# Substitutions in a minibinder against an MqsA family antitoxin

The target was a type II toxin-antitoxin system MqsA family antitoxin from Cyanophyceae.

Target sequence: MVCHYCRKEGVQNRRITRTYGKGEDLLVIENIPVVSCPNCGERYLTAATLHEIERIKLQRKTLAVERLVEVASFPL

Starting binder sequence: MSKEERRELFRERADELLSGFAEAVERNPRSPSALNEFLEAGYDLADEMAESGEDSGEARRLVQEYADDPSKFESPREFVDRFLALL

In silico complex, binder last:
């Protein structure tokens, strides 16, 4: 796969986890594909990936599953 | 602070944030990561609108339009101006 920016081969697909929202409305999306070029350091989500994230946000009641999470907080 | 004052502060922060990323895109027009950060800032602001109870649909649609075809806009600045007009 060729990097769009530096035009060298060796672009890698990585997977990341991101959170959206906060507090009781927190949404966690796992296994988000990230395009990463080790030659020039460019890292980005494709337009298709950004669209899928938006779809998940809009349909979270259907697409997301509930899990218990541990939440820690620094004192105020 | 009144609701109108909060909206004006949000609009000012959105302008500052989006303008900074728009300048980065203009400096590096071939950089997918610069474009990615610009688009993500737009979606993050739309998320903040939704969290405050505001309709975010038009804002999200505008970000998607830019993501699908940036050449439909004269510049990243045109996108910012149209986004801010929705606020």
């Amino acid at each position: 796969m060729v990097c769009h920016y530096c035009r060298k081969e060796g672009v890698q697909n990585r997977r990341i986890t991101r959170t959206y929202g906060k507090g009781e409305d927190l949404l966690v999306i796992e296994n988000i594909p990230v395009v990463s070029c080790p030659n020039c350091g460019e890292r980005y989500l494709t337009a298709a990936t950004l669209h899928e994230i938006e779809r998940i946000k809009l349909q979270r009641k259907t697409l997301a599953v509930e899990r218990l999470v541990e939440v820690a907080s620094f004192p105020l | 602070m009144s609701k109108e004052e909060r909206r004006e502060l949000f609009r000012e922060r959105a302008d500052e944030l989006l303008s900074g990323f728009a300048e980065a895109v203009e400096r590096n027009p071939r950089s997918p990561s610069a474009l990615n950060e610009f688009l993500e800032a737009g979606y993050d602001l739309a998320d903040e609108m939704a969290e405050s109870g505001e309709d975010s649909g038009e804002a999200r649609r505008l970000v998607q339009e830019y993501a699908d075809d940036p050449s439909k806009f004269e510049s990243p600045r045109e996108f910012v101006d149209r986004f801010l007009a929705l606020l």

All structures and binding outcomes described here were predicted by computation rather than measured.

## Binder helix 2 and its neighbours

Introducing Pro32Phe/Ser33Glu gave much looser predicted binding. In the starting binder, Pro32 had rested against target Tyr5, Glu42 and Tyr44, while Ser33 hydrogen-bonded to target Glu42. The candidate could not be placed reliably. A glutamate beside Glu42 may have been repelled, although the bulky phenylalanine could also have interfered. The starting design remained the parent sequence, the best so far and the basis for the next candidate.

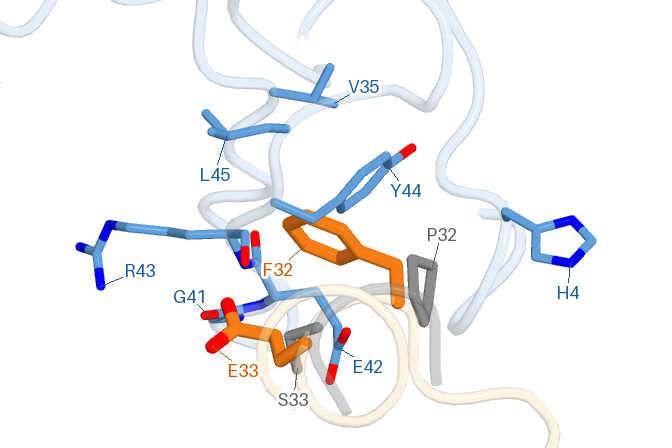
Pro32Phe/Ser33Glu is overlaid on the earlier pose, with old side chains gray, new ones orange and target residues, including Glu42 and Tyr44, blue. Each close-up shows one of several predicted models, with close polar atoms joined by dashes; a bond that most other predictions lack is treated as absent in the text.

Benchmarked against the parent sequence, Tyr43Leu/Glu51Ala ranked about equally for predicted binding and was not kept. Leucine preserved the tyrosine's packing against target Glu54, and alanine gave up only a glancing contact with target Gly21 and Lys22. Binder Asp68 gained a hydrogen bond to target His51.

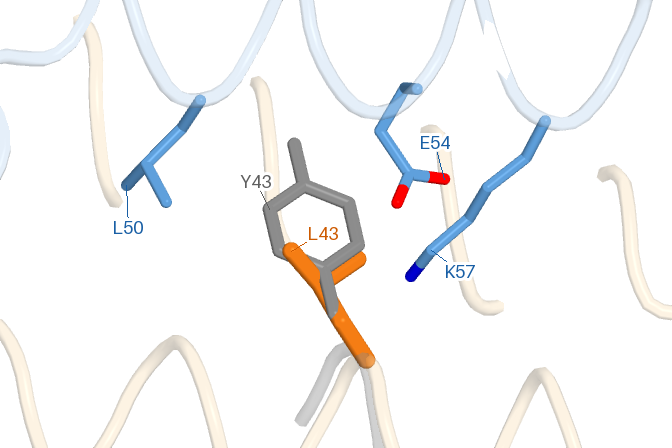
Tyr43Leu is shown with target Leu50, Glu54 and Lys57.

Leu39Phe/Arg60Lys made a poorer predicted binder than the parent sequence. Lysine retained the salt bridge to target Glu54, but phenylalanine only grazed target Leu50, where leucine had packed. Binder Gln64 also lost its hydrogen bond to target His51. New hydrogen bonds from binder Asn28 and Asp68 to target Tyr5 and His51, respectively, apparently did not compensate.

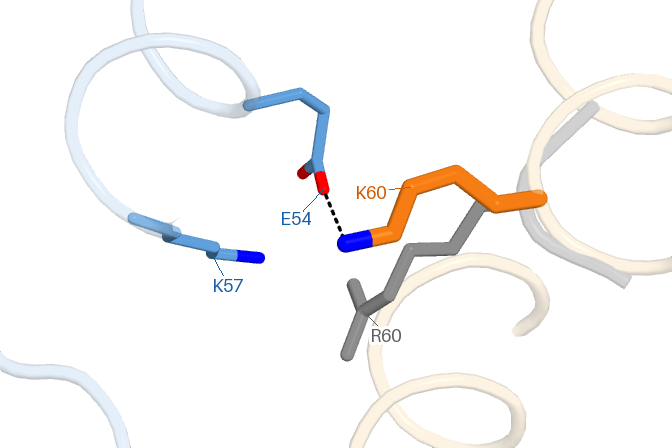
Arg60Lys is shown with target Glu54 and Lys57.

With Glu40Arg/Asp47Glu introduced, predicted binding was far looser, and no dependable complex emerged. Binder Glu40 and Asp47 had formed salt bridges with target Arg18 and Lys57, respectively. Setting an arginine opposite Arg18 plausibly turned attraction into repulsion, though that substitution was not tested alone.

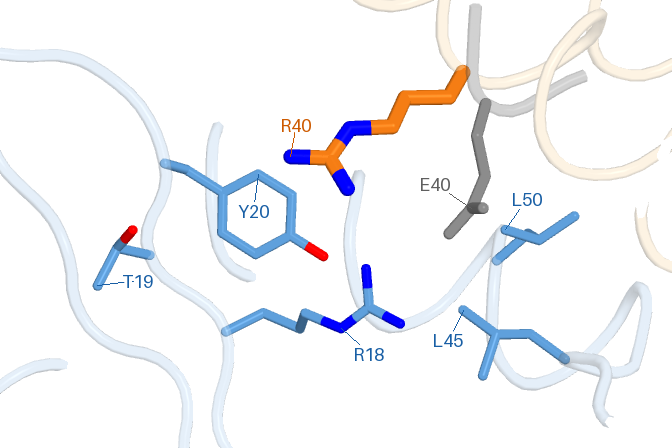
Glu40Arg is shown with target Arg18, Tyr20 and Leu45.

Compared with the parent sequence, Pro32Leu/Tyr43Phe ranked far higher for predicted binding. Binder Leu32 packed against target His4 and Tyr44 and made a backbone hydrogen bond to Glu42, possibly using the amide hydrogen that proline lacks. Binder Phe43, without the polar hydroxyl, added hydrophobic target Leu50 to its contact with Glu54. Hydrogen bonds also appeared from binder Asn28 to target Tyr5 and from binder Ser33 to the backbone of target Arg43. Neither substitution could be credited separately, and both were carried forward in the new parent sequence.

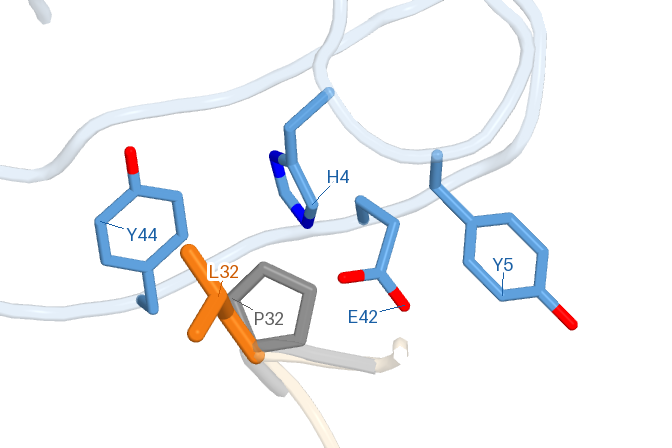
Pro32Leu is shown with target His4, Tyr5, Glu42 and Tyr44.

## The ends and middle of binder helix 2

Ser33Gly/Glu51Gln in the binder was predicted to bind less well than the new parent sequence. Glycine kept the backbone hydrogen bond to target Glu42 but lost serine's other contacts with it and the bond to target Arg43. Binder Gln51 packed against target Lys22 and Asp25 and bonded to the Lys22 backbone. The losses at position 33 seemingly outweighed these gains.

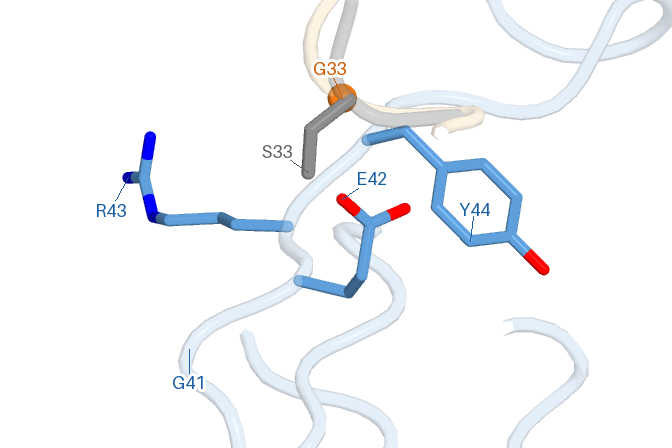
Ser33Gly is shown with target Glu42, Arg43 and Tyr44.

Introducing Leu39Met/Glu51Ile sharply loosened predicted binding and left the binder's position uncertain. Binder Leu39 had lain against target Leu50, whereas Glu51 had scarcely reached the target. These modest contacts did not explain so large a decline.

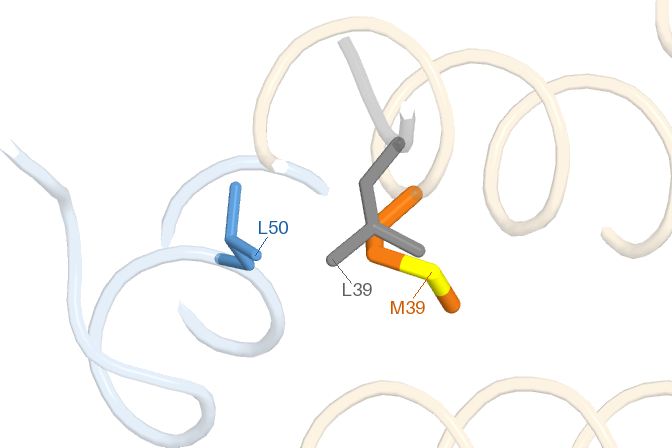
Leu39Met is shown with target Leu50.

Against the parent sequence, Ser31Ala/Ser33Arg ranked far lower for predicted binding, with no reliable placement. Both serines had hydrogen-bonded to target Glu42, and Ser31 had also touched target Tyr5. Alanine lacks the hydroxyl, and arginine, despite its complementary charge, may have been too long for the site.

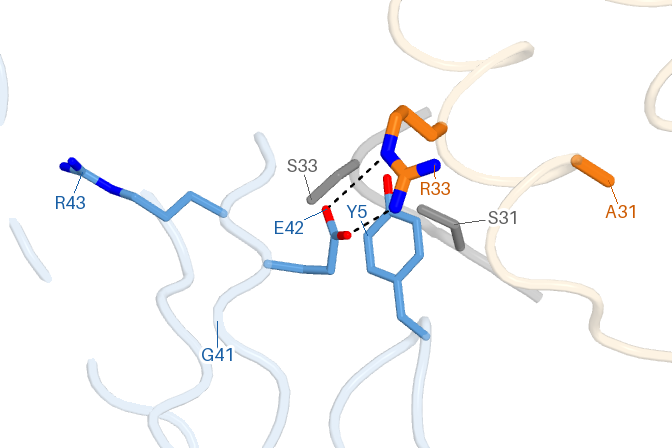
Ser31Ala/Ser33Arg is shown with target Tyr5, Glu42 and Arg43.

Leu32Pro/Phe43Leu made a much poorer predicted binder. The restored proline packed against target Glu42 and Tyr44 but lacked the His4 contact and the backbone bond to Glu42. Binder Leu43 reached target Glu54 but not Leu50. Binder Ser33 also lost its bond to target Arg43, and Asp47 its packing against target Lys57. Much of what Pro32Leu/Tyr43Phe had added was thus undone.

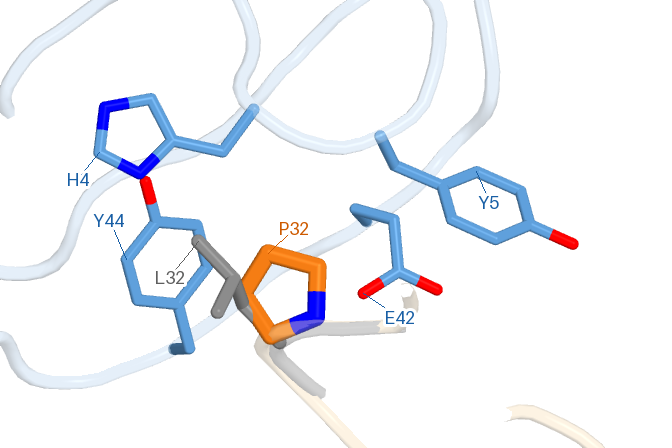
Leu32Pro is shown with target His4, Tyr5, Glu42 and Tyr44.

When Ser33Glu/Asn36Val was introduced, predicted binding became far looser and the complex was poorly defined. Binder Asn36 had packed against target Tyr44 and Leu45 and hydrogen-bonded to the Leu45 backbone. A valine side chain cannot make such a bond, and glutamate again risked repulsion from target Glu42.

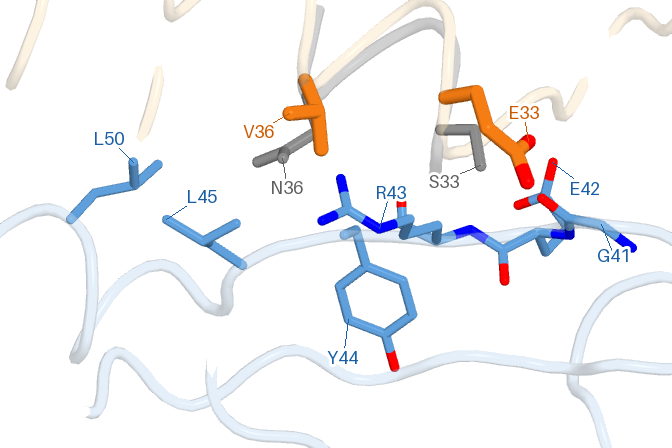
Ser33Glu/Asn36Val is overlaid on the earlier pose beside target Glu42, Tyr44 and Leu45.

## The target's helical face and Tyr5 loop

Benchmarked against the parent sequence, Asp47Glu/Asp68Asn ranked lower for predicted binding. The longer glutamate kept the salt bridge to target Lys57 but no longer packed against it. Binder Asn68 kept the hydrogen bond to target His51 and added packing there, while Arg60 reached target Leu58. These mixed changes offered no clear explanation.

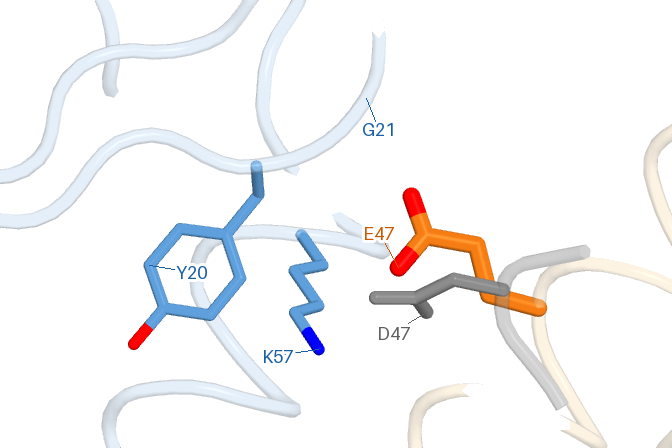
Asp47Glu is shown with target Tyr20, Gly21 and Lys57.

Phe43Arg/Arg60Val in the binder was predicted to bind far more poorly, without a trustworthy binding position. It put a charge where phenylalanine had met hydrophobic target Leu50 and removed the arginine that had paired with target Glu54. Either could have been costly.

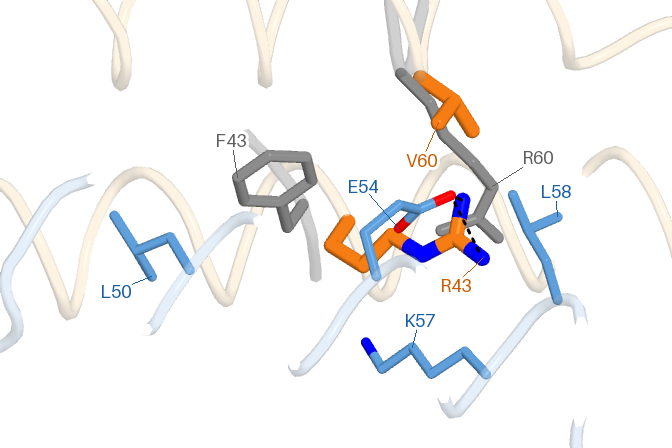
Phe43Arg/Arg60Val is shown with target Leu50, Glu54, Lys57 and Leu58.

Introducing Leu32Val/Glu51Ser led to much looser predicted binding and an uncertain complex. Valine is shorter than leucine and branches nearer the backbone, so it may have fitted poorly against target His4 and Tyr44. Binder Glu51 had made little contact, but an effect of its replacement could not be excluded.

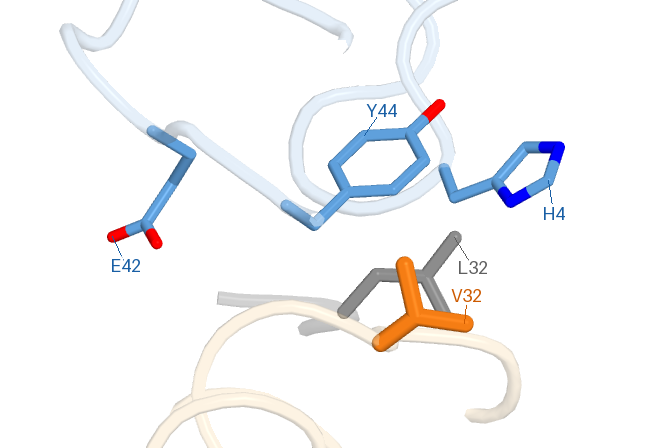
Leu32Val is shown with target His4, Glu42 and Tyr44.

Relative to the parent sequence, Asn28Pro/Asp68Glu ranked far lower for predicted binding. Proline lost the hydrogen bond to target Tyr5, and glutamate lost the one to target His51, merely brushing Ala47 instead. Binder Asp47 also stopped packing against target Lys57. Conserving the charge at position 68 had not preserved its contact.

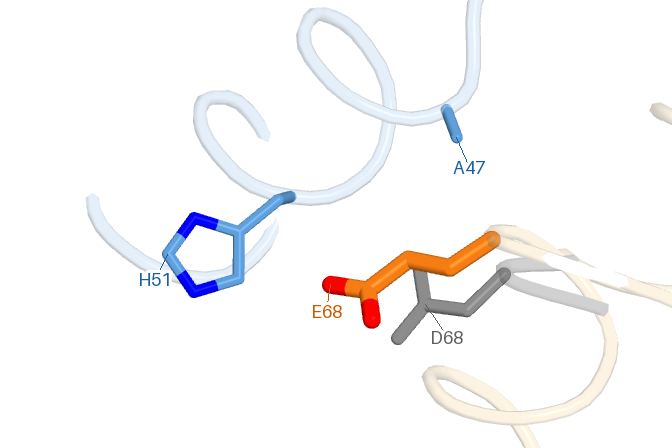
Asp68Glu is shown with target Ala47 and His51.

Phe43Leu/Asp47Phe made a far poorer predicted binder that could not be positioned with confidence. Leucine at binder position 43 had missed target Leu50 in earlier candidates, and phenylalanine at 47 could not form a salt bridge with target Lys57. Both may have contributed.

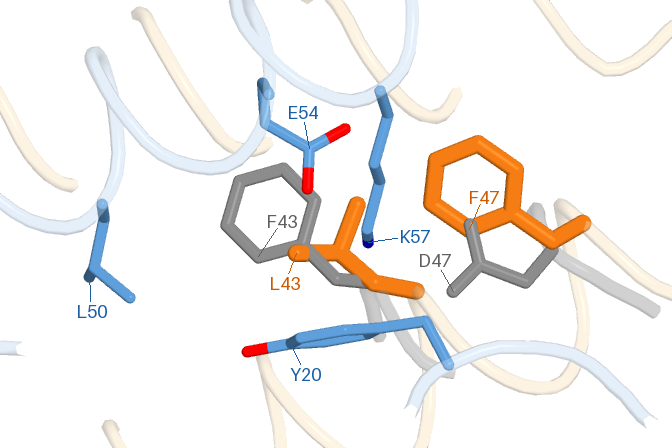
Phe43Leu/Asp47Phe is overlaid on the earlier pose beside target Leu50, Glu54 and Lys57.

## The binder loop and helix 3

With Ser31Thr/Leu32Met introduced, predicted binding loosened greatly and no reliable arrangement was found. Both substitutions were conservative, which suggested that the serine's site beside target Tyr5 and Glu42, or the leucine's against target His4 and Tyr44, was sensitive to shape.

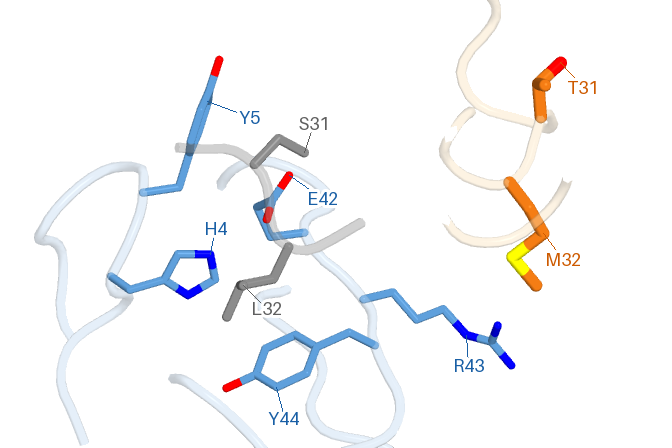
Ser31Thr/Leu32Met is overlaid on the earlier pose beside target His4, Tyr5, Glu42 and Tyr44.

Set against the parent sequence, Asn28Trp/Ser31Phe ranked far lower for predicted binding, and its placement was unresolved. The small polar loop residues had hydrogen-bonded to target Tyr5 and Glu42, respectively. Large aromatic rings probably disrupted those bonds and crowded the loop.

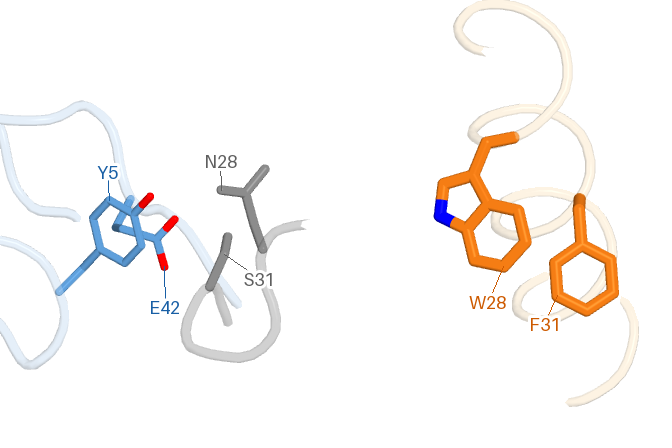
Asn28Trp/Ser31Phe is overlaid on the earlier pose beside target Tyr5 and Glu42.

Ala46Val/Gln64Leu made a better predicted binder and became the parent sequence. In helix 3, Leu64 gave up glutamine's hydrogen bond to target His51 but packed against both His51 and Glu54. Binder Asn28 and Arg60 gained packing against target Tyr5 and Leu58, respectively, while binder Leu39 lost its contact with target Leu50. Broader packing may explain the gain, although binder Val46, which like the alanine had no stable target contact, could have helped indirectly.

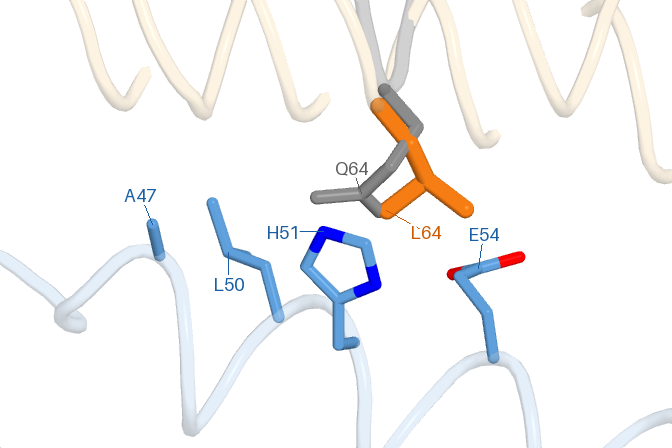
Gln64Leu is shown with target Ala47, Leu50, His51 and Glu54.

## The whole interface

The best design carried Pro32Leu/Tyr43Phe/Ala46Val/Gln64Leu. It ranked far above the start for predicted binding, with a confidently modelled interface.

Final binder sequence: MSKEERRELFRERADELLSGFAEAVERNPRSLSALNEFLEAGFDLVDEMAESGEDSGEARRLVLEYADDPSKFESPREFVDRFLALL

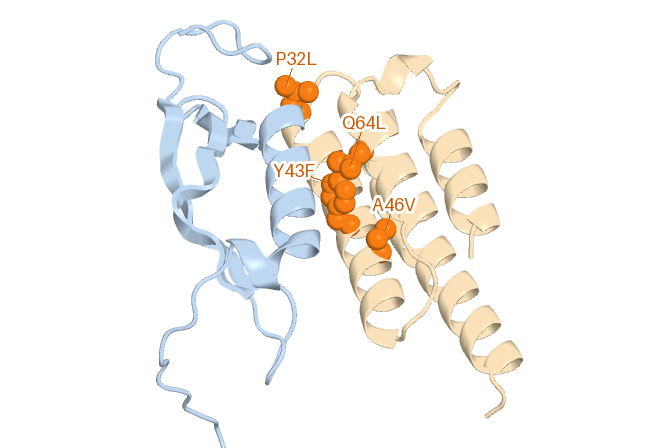
The final complex is shown with the target pale blue, the binder pale orange and side chains that differ from the start as orange spheres.

The predictions favored small polar binder residues beside the target's loop and strand: Asn28 for target Tyr5, Ser31 and Ser33 for target Glu42, and Asn36 for the backbone of target Leu45. Binder Arg30, never varied, bonded to the backbone of target His4 and Tyr5. Hydrophobic side chains were favored at binder Leu32, against target His4 and Tyr44; Phe43, against target Leu50 and Glu54; and Leu64, accompanied by Val46, against target His51 and Glu54. Binder Glu40, Asp47 and Arg60 complemented the charges of target Arg18, Lys57 and Glu54, respectively, and binder Asp68 hydrogen-bonded to target His51.

Because substitutions came in pairs, preferences at single positions remained inferences. Within that limit, the predictions favored keeping binder Leu39 and avoiding bulky residues at 28 and 31, glycine or charged residues at 33, and the loss of any salt bridge. Even similar replacements for binder Ser31, Leu32, Phe43, Asp47 or Asp68 occurred in candidates with weaker predicted binding.